Scientist: The target is a universal stress protein from Rhodobacterales: MYSNILVPIALDNEDDRTPQALNIAKTLAADGATITLLHVVEAVPSYAISYISSDILDATRKGIESEMARLAAENGANSVVIEGHAGRSILDYAEEQGNDLIVIASHRPGMQTLLLGSTATHVVRHALCSVHVLR

The starting antibody Fv, numbered sequentially along each chain, is: VH: QVQLVQSGAEVKKPGASVKVSCKASGYSLFFFGLHWVRQAPGQRLEWMGWILMFSPLKKYSQKFQGRVTITRDTSASTAYMELSSLRSEDTAVYYCAGFNLLIRDLLYLDYWGQGTLVTVSS VL: DIQMTQSPSTLSASVGDRVTITCRASQSVYRVLAWYQQKPGKAPKLLIYDASKLYSGVPSRFSGSGSGTEFTLTISSLQPDDFATYYCQQMYSDPLTFGQGTKVEIK

Folding the sequences together gives this model.
């Protein structure tokens, strides 16, 4: 059983994997465990800034924060939104917060792949805690 | 998969208005937006504007400023494009085309509706 | 406004041919350029984004290259399904603009 569980959320698909990831986290959670939903916002390439206004970026960030808060409230979890590279940010957050389990999806809904996505691969290879990979 | 379904063809007289709908399904409702693009017979595609489905933010092409109104009904996952003061040169197929800001971070036209023919004739 | 000019306007080719279509921008659009395929009576389909990235489900015989003001769409071995009109489109600056199209037809 785990006491401090991190669940990275992508938000960019049908969410078929999000309910499954949350069920796994709840199943593996000890009594009184903390479950945290994490979304990592990746930076816009510098050459794209000329047409992606700060208004669009602000609207997107607020939408992400709202959806994460809704999902967290529905599931008795905390929500966190940070900026950075997805794999590195997940690992850094988990280390800083003392997470003892990461529950991560291996692919995105609508992109049928037989291989782990790059984020899941990076997390599995470099995590210092337990990792549960959804396939 | 994302599907965009537009309202049916319309025949209008000069000076009238037309309102075309575009209903989105098969995707998360957040972070989605829609372009409106038209194509007159034998002509290139022409961008009219875009709207976000998760924010009141929108933008119009300067060419259509004052004649076009783009709106949304988020509870119905539907966007609308209304073009007023119609002229014969507004005869075209009108497309909605969708994008998701989380997938590409750019507003490319990933998903297309089937098109709505609007004919303006006296 | 950034004008997008395609060449050629019409291209006759046979199945198996290598086909190359050029798109020129009136000023730099960096790599913020897409290619679309459109068949008669149908909506366009996205083929290439960011100048060279293949959109999901698009056959690998399609490729894109270029940056700045000059871009190329290549079909390495033309198939019957590839006879269509192709458009480039810049997304760098408002208004978003399309090329006039290149029709690829059976020789």
């Amino acid at each position: 059983m785990y006491s401090n569980i991190l669940v990275p959320i992508a938000l960019d698909n049908e969410d078929d994997r999000t309910p499954q990831a949350l069920n796994i986290a709840k199943t593996l959670a000890a009594d009184g465990a903390t479950i945290t939903l994490l979304h990592v916002v990746e930076a816009v390439p510098s050459y794209a800034i000329s047409y992606i206004s700060s208004d669009i970026l602000d609207a997107t960030r607020k939408g992400i924060e709202s959806e994460m808060a809704r999902l967290a409230a529905e599931n008795g979890a905390n929500s966190v939104v940070i900026e950075g590279h997805a794999g590195r940010s997940i690992l850094d957050y988990a280390e800083e917060q003392g997470n003892d389990l990461i529950v991560i999806a291996s692919h995105r809904p609508g992109m049928q792949t037989l291989l782990l996505g790059s984020t899941a691969t990076h997390v599995v290879r470099h995590a210092l805690c337990s990792v549960h990979v959804l396939r | 998969q994302v599907q965009l379904v537009q309202s049916g063809a319309e025949v209008k007289k000069p000076g009238a208005s037309v309102k075309v709908s575009c209903k989105a399904s098969g995707y998360s409702l957040f972070f989605f937006g829609l372009h409106w693009v038209r194509q007159a017979p034998g002509q290139r595609l022409e961008w009219m504007g875009w709207i976000l489905m998760f924010s009141p933010l929108k933008k119009y092409s300067q060419k259509f400023q004052g004649r076009v109104t783009i709106t949304r009904d988020t509870s119905a996952s539907t966007a609308y494009m209304e073009l007023s003061s119609l002229r014969s040169e507004d005869t075209a197929v009108y497309y909605c085309a969708g994008f998701n800001l989380l997938i590409r971070d750019l507003l490319y036209l990933d998903y297309w509706g089937q098109g709505t023919l609007v004919t303006v004739s006296s | 406004d950034i004008q997008m000019t395609q060449s050629p306007s019409t291209l006759s080719a046979s199945v198996g041919d290598r086909v190359t279509i050029t798109c020129r921008a009136s000023q730099s659009v960096y790599r913020v350029l897409a290619w679309y395929q459109q068949k008669p009576g149908k909506a366009p389909k996205l083929l290439i984004y960011d100048a060279s990235k293949l959109y999901s489900g698009v056959p690998s015989r399609f490729s894109g290259s270029g940056s700045g003001t000059e871009f190329t769409l290549t079909i390495s071995s033309l198939q019957p399904d590839d006879f269509a009109t192709y458009y480039c489109q810049q997304m760098y600056s408002d208004p978003l603009t399309f090329g006039q199209g290149t029709k690829v037809e059976i020789k």

Every structure and outcome here comes from computation rather than measurement.

The first design has isoleucine in place of light Val29, a CDR-L1 residue with no lasting target contact. Can this variant out-bind the starting design?

Colleague: No, it is predicted to tie. Isoleucine makes no lasting contact either, so its extra carbon probably adds nothing. The starting design remains the parent.

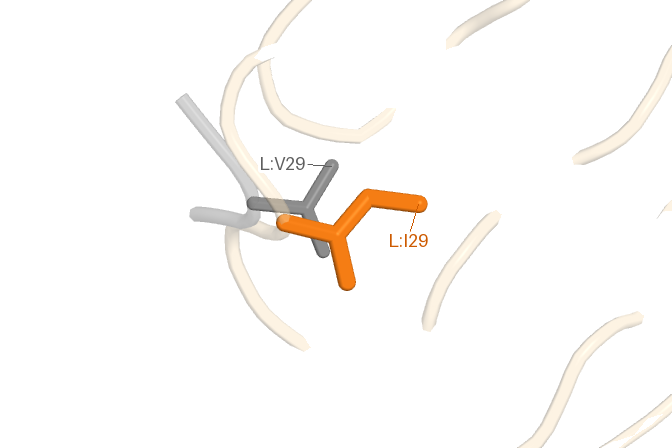
Isoleucine in place of light Val29, with the old side chain gray and the new one orange; target residues, blue in other close-ups, are too distant to appear. In every panel, a dashed line is a polar contact in that particular model; the description keeps to bonds found in a majority of the models.

Scientist: Heavy Phe30, in CDR-H1, rests against Glu67 on a target helix. Estimate whether glycine in its place improves, impairs, or maintains binding.

Colleague: It likely impairs binding, by the prediction, and no reliable pose emerges. Glycine removes the ring and loosens the backbone, and either change could explain the loss.

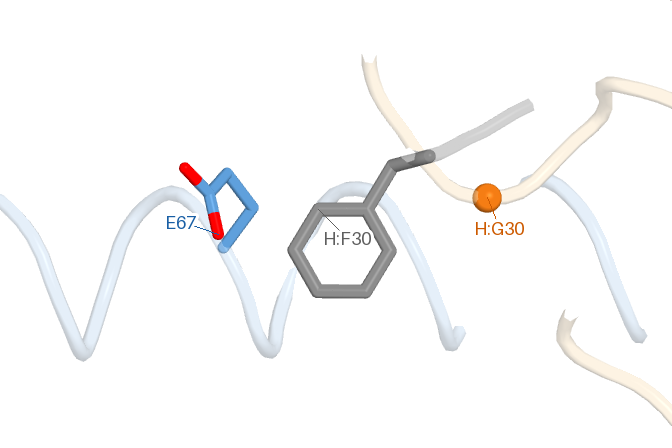
Glycine in place of heavy Phe30, overlaid on the parent's pose beside target Glu67.

Scientist: Next come asparagine in place of heavy Phe54 and valine in place of light Leu96. The phenylalanine, in CDR-H2, lies against target Ala59 and Thr60; the CDR-L3 leucine has no consistent contact. Does the antibody bind better with these?

Colleague: No, predicted binding is worse, and the pose is uncertain. A small polar amide probably covers that helical surface poorly, though the light edit may contribute.

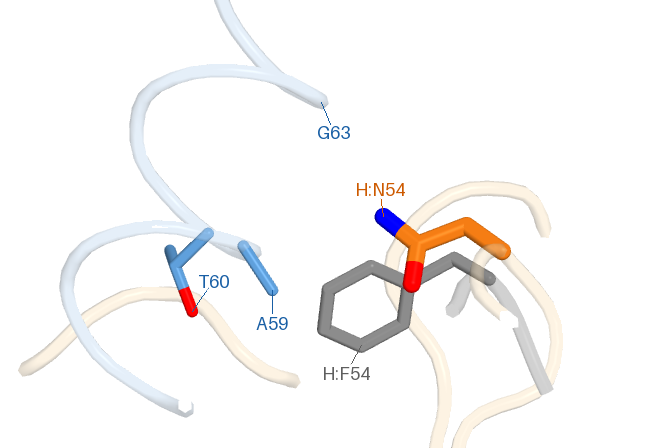
Asparagine in place of heavy Phe54, with target Ala59, Thr60 and Gly63.

Scientist: Take tyrosine in place of heavy Gly26 and arginine in place of heavy Ser28, both in CDR-H1. The glycine has no stable contact, and the serine grazes target Asn13. Is binding better, worse, or the same?

Colleague: About the same, as modelled. The pose moves, but tyrosine finds no steady partner and arginine only grazes target Asn13, so the added bulk seems unused.

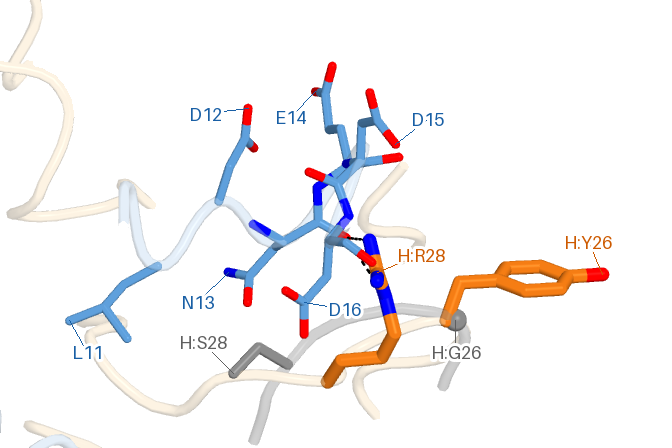
Tyrosine and arginine in place of heavy Gly26 and Ser28, with target Leu11 through Asp16.

Scientist: Now aspartate in place of that same heavy Ser28, plus glutamate in place of light Val32, which touches target Tyr47 from CDR-L1. Can this design out-bind the parent?

Colleague: No, it falls far short in the prediction, with no dependable pose. Burying a charge against target Tyr47 could be costly, as could bringing aspartate near the target's acidic loop around Asn13. The two effects cannot be separated.

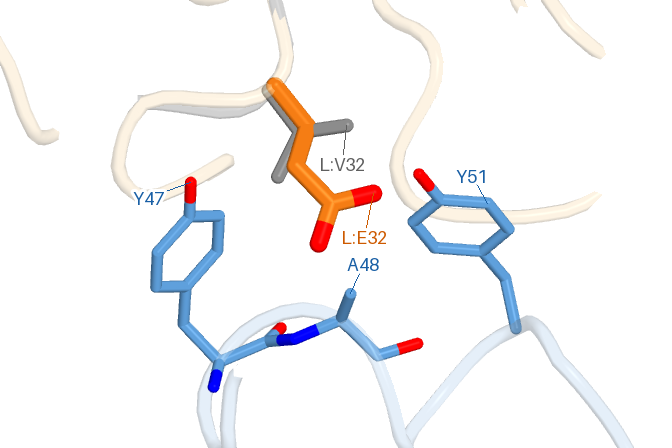
Glutamate in place of light Val32, overlaid on the parent's pose with target Tyr47, Ala48 and Tyr51.

Scientist: Heavy Phe31, in CDR-H1, contacts target Leu11, Gly63 and Ile64. Estimate whether isoleucine in its place improves, impairs, or maintains binding.

Colleague: It is expected to impair binding, and its placement is unclear. Target Gly63 leaves a flat spot on the helix, which a broad ring probably covers better than a shorter, branched side chain.

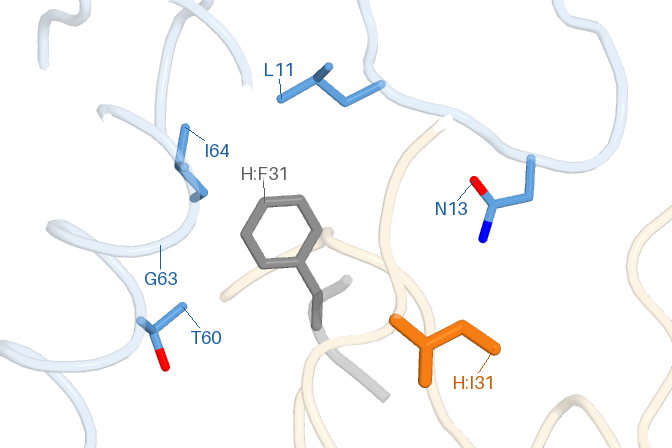
Isoleucine in place of heavy Phe31, with target Leu11, Gly63 and Ile64.

Scientist: Heavy Ile103, in CDR-H3, leans on target Asp12. Does the antibody bind better with histidine in its place?

Colleague: Yes, predicted binding is better, and this becomes the parent. Histidine holds no steady contact, so no new interaction explains the gain. Perhaps it helps to remove a greasy group from beside a carboxylate that prefers water.

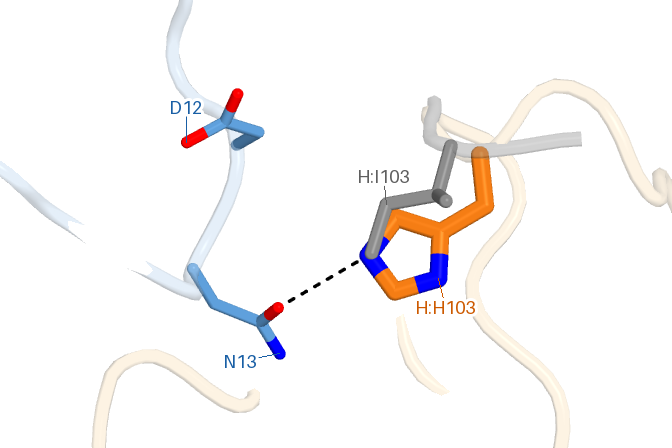
Histidine in place of heavy Ile103, with target Asp12 and Asn13.

Scientist: Consider lysine in place of heavy Leu101 and tyrosine in place of light Asp50. The CDR-H3 leucine touches target Ile56 and Thr60; the CDR-L2 aspartate touches and hydrogen-bonds to target Tyr47. Is this better, worse, or the same as the parent?

Colleague: Far worse in predicted binding, without a trustworthy pose. Lysine brings charge to a largely nonpolar patch, while tyrosine may crowd target Tyr47. Either could be responsible.

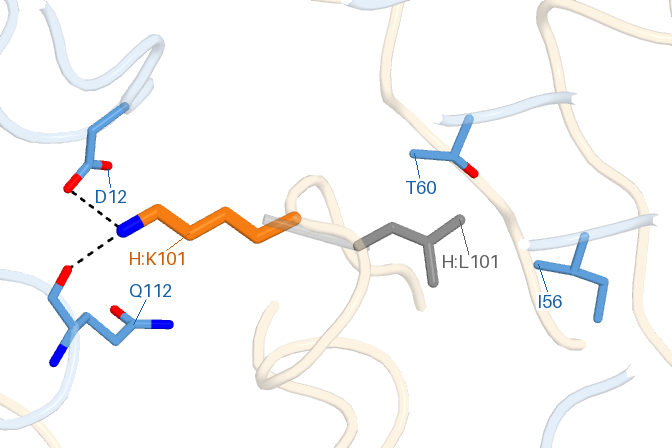
Lysine in place of heavy Leu101, with target Asp12, Ile56, Thr60 and Gln112.

Scientist: Heavy His103 has no steady partner on the target. Can a design with asparagine in its place out-bind the parent?

Colleague: No, it is predicted to fall short. Asparagine also lacks a steady partner, and light Tyr92 even gains contact with target Tyr47. The contacts leave this loss unexplained, but polarity alone is evidently not what favors histidine.

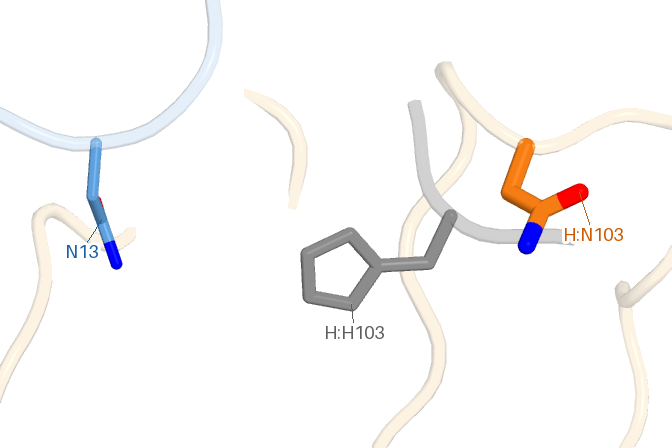
Asparagine in place of heavy His103, with target Asn13.

Scientist: In CDR-H2, take tyrosine in place of heavy Trp50 and lysine in place of heavy Leu57. Both old residues touch target Ile56, and the leucine also meets target Asp55. Estimate whether the pair improves, impairs, or maintains binding.

Colleague: It likely impairs binding, as computed. Tyrosine still touches target Ile56, and lysine forms a salt bridge with target Asp55. However, heavy positions 57 and 101 both lose contact with that isoleucine, and heavy Asp105 approaches the like-charged target Glu42. The salt bridge apparently cannot repay those costs.

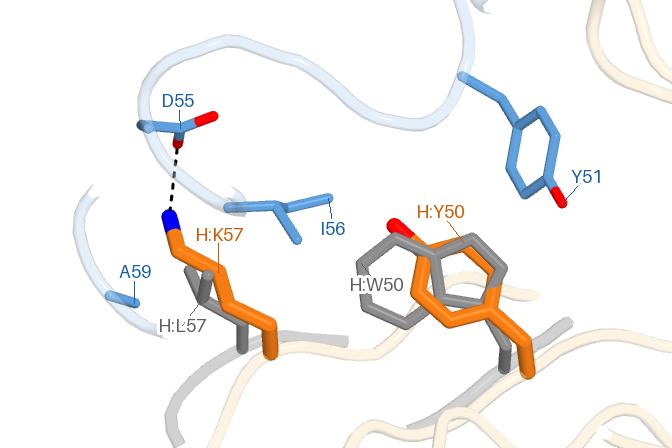
Tyrosine and lysine in place of heavy Trp50 and Leu57, with target Tyr51, Asp55, Ile56 and Ala59.

Scientist: Heavy Leu102, in CDR-H3, nestles against target Leu11 and Ile64. Does the antibody bind better with tryptophan in its place?

Colleague: No, worse by prediction, and the pose is unresolved. Both residues are hydrophobic, so the likely trouble is fitting a large, rigid ring into a space that suits leucine.

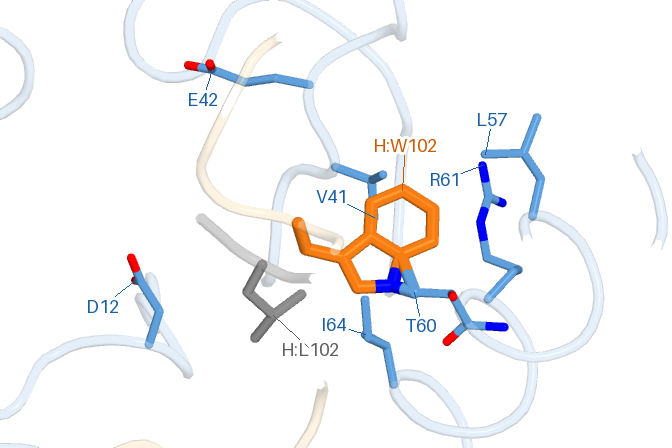
Tryptophan in place of heavy Leu102, with target Asp12, Val41, Leu57, Thr60 and Ile64.

Scientist: Next are valine in place of heavy Leu34 and tyrosine in place of light Asp94. The CDR-H1 leucine has no lasting contact; the CDR-L3 aspartate touches target Tyr51. Is binding better, worse, or the same?

Colleague: Better, the prediction says, and both edits carry forward. Tyrosine lies against target Tyr51 and hydrogen-bonds to its backbone, while valine has no steady contact. The pose shifts: light Val32 gains contact with target Tyr51, light Leu96 loses it, and heavy Ser28 loses a backbone hydrogen bond with target Asn13. The tyrosine is a plausible cause, but the valine could act indirectly.

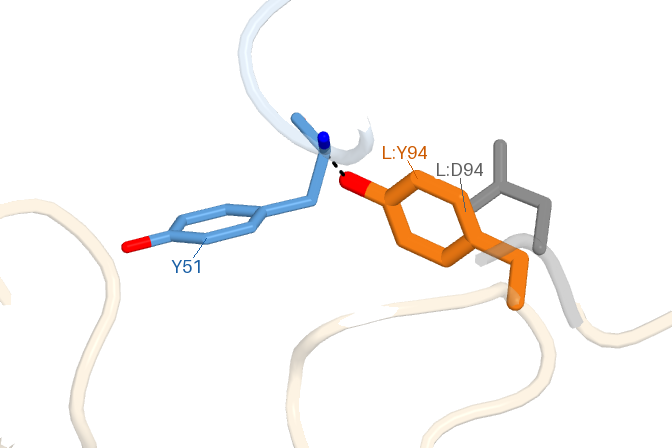
Tyrosine in place of light Asp94, with target Tyr51.

Scientist: Light Val32 now touches both target Tyr47 and Tyr51. Can a design with alanine in its place out-bind the parent?

Colleague: Yes, it is predicted to, and it becomes the parent. Alanine keeps only the target Tyr47 contact, while heavy Leu106 gains one with target Val44. A smaller nonpolar residue may let neighboring loops settle closer.

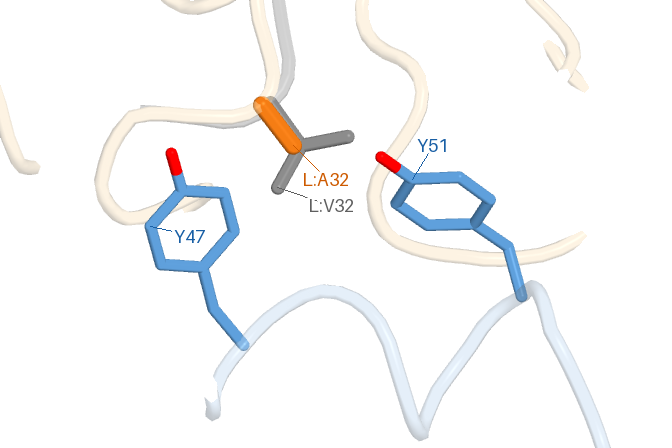
Alanine in place of light Val32, with target Tyr47 and Tyr51.

Scientist: Now leucine in place of heavy Gly33, with asparagine in place of heavy His103. The CDR-H1 glycine has no stable contact, and the histidine now brushes target Asp12 and Glu14. Estimate whether this improves, impairs, or maintains binding.

Colleague: It likely improves binding, as modelled, and both edits stay. Leucine brushes target Ile52 and Ile56; asparagine has no steady contact. In a shifted pose, heavy Leu52 reaches target Ile56, and heavy Phe99 and Leu101 reach target Ile52. Heavy Leu57, Leu106 and Leu107 release target Ile56, Val44 and Ile52, respectively. Since asparagine alone fares worse in an earlier parent, repacking around the leucine is a reasonable guess, though leucine is never tested alone.

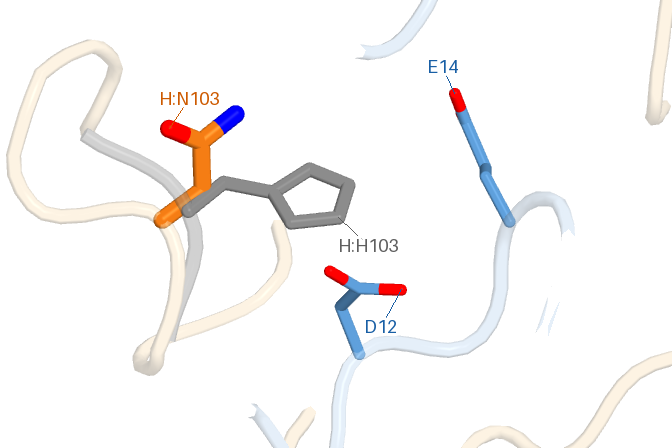
Asparagine in place of heavy His103, with target Asp12 and Glu14.

Scientist: Take serine in place of heavy Asp105 and aspartate back in place of light Tyr94. Heavy Asp105, in CDR-H3, makes a backbone hydrogen bond with target Tyr47; light Tyr94 touches target Tyr51 and bonds to its backbone. Does the antibody bind better?

Colleague: No, predicted binding is about the same, so the parent stays. Serine only skims target Tyr47, and aspartate touches target Tyr51 without the bond. Those hydrogen bonds may be worth little, or the edits may offset each other, which cautions against crediting light Tyr94 for the earlier gain.

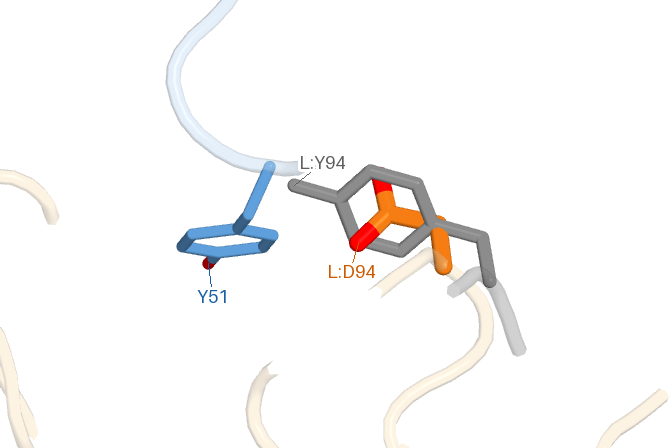
Aspartate in place of light Tyr94, with target Tyr51.

Scientist: Light Tyr30, in CDR-L1, makes no consistent target contact. With aspartate in its place, is binding better, worse, or the same?

Colleague: Much the same in the prediction, and the parent is kept. Aspartate also stays clear of the target, which probably explains why its charge is tolerated.

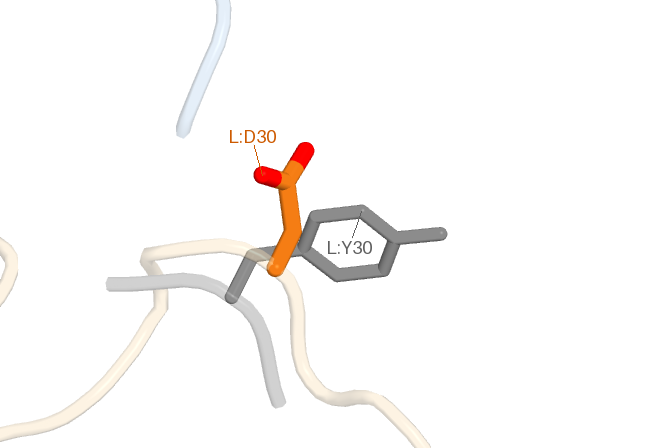
Aspartate in place of light Tyr30, with no target residue near enough to show.

Scientist: Consider phenylalanine in place of heavy Tyr108, in CDR-H3, and valine in place of light Asp50. Both old residues rest against target Tyr47. Can this design out-bind the parent?

Colleague: Yes, it is expected to, and both edits are kept. Both new residues still touch target Tyr47, heavy Leu106 gains a backbone hydrogen bond with it, and heavy Leu107 meets target Pro45. Shedding a hydroxyl and a charge probably makes this patch easier to bury, though neither edit can be credited separately.

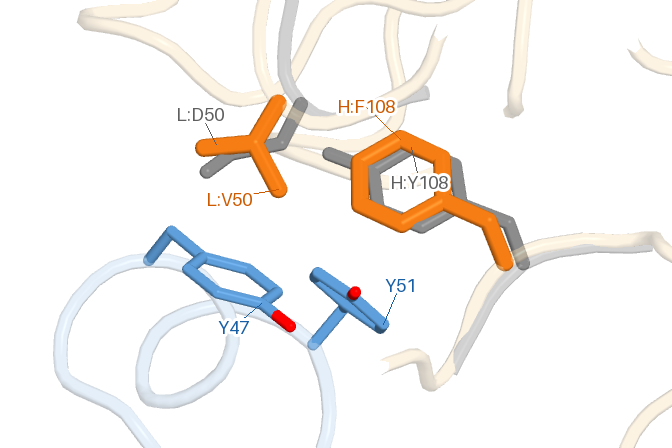
Phenylalanine in place of heavy Tyr108 and valine in place of light Asp50, with target Tyr47 and Tyr51.

Scientist: Which design is best overall?

Colleague: That last one, with far better predicted binding than the start and a confidently modelled interface. It carries heavy Leu33, Val34, Asn103 and Phe108, and light Ala32, Val50 and Tyr94.

Its sequence is: VH: QVQLVQSGAEVKKPGASVKVSCKASGYSLFFFLVHWVRQAPGQRLEWMGWILMFSPLKKYSQKFQGRVTITRDTSASTAYMELSSLRSEDTAVYYCAGFNLLNRDLLFLDYWGQGTLVTVSS VL: DIQMTQSPSTLSASVGDRVTITCRASQSVYRALAWYQQKPGKAPKLLIYVASKLYSGVPSRFSGSGSGTEFTLTISSLQPDDFATYYCQQMYSYPLTFGQGTKVEIK

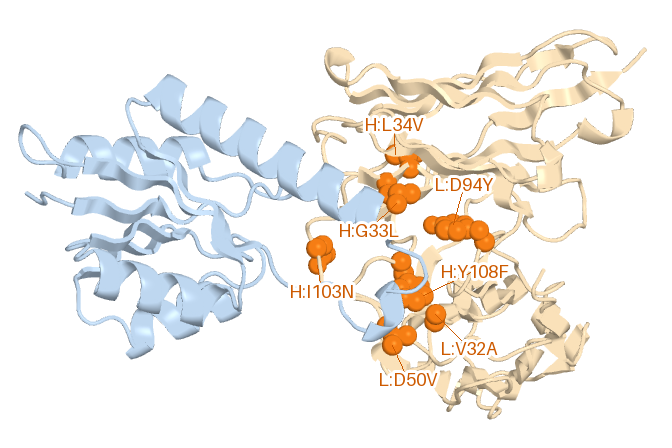
The whole final complex, with the target pale blue, the antibody pale orange and side chains that differ from the start as orange spheres.

Scientist: What does this target want from a binder?

Colleague: The predictions favor well-fitted nonpolar cover over two areas. One is the target's helical face from Ile56 to Glu67, with nearby Leu11 and Ile52. It suits aromatic rings at heavy 30 and 31 and a leucine-sized residue at heavy 102, each supported by a single edit. Paired edits also point to keeping heavy Trp50, Phe54, Leu57 and Leu101.

The other surrounds target Tyr47 and Tyr51. There the predictions favor a small alanine at light 32 and the nonpolar pair of heavy Phe108 and light Val50. Heavy Leu107 and light Met91 and Tyr94 cover target Tyr51, though the need for that last ring is uncertain. Beside the target's acidic loop, histidine at heavy 103 beats isoleucine and asparagine in single edits; asparagine advances only alongside heavy Leu33.

The predictions argue against shrinking the heavy chain's contacting rings, putting tryptophan at heavy 102 and, judging from paired edits, adding charge at nonpolar contacts, even where a salt bridge forms. Edits at the fringe, at light 29 and 30 or heavy 26, show no predicted benefit.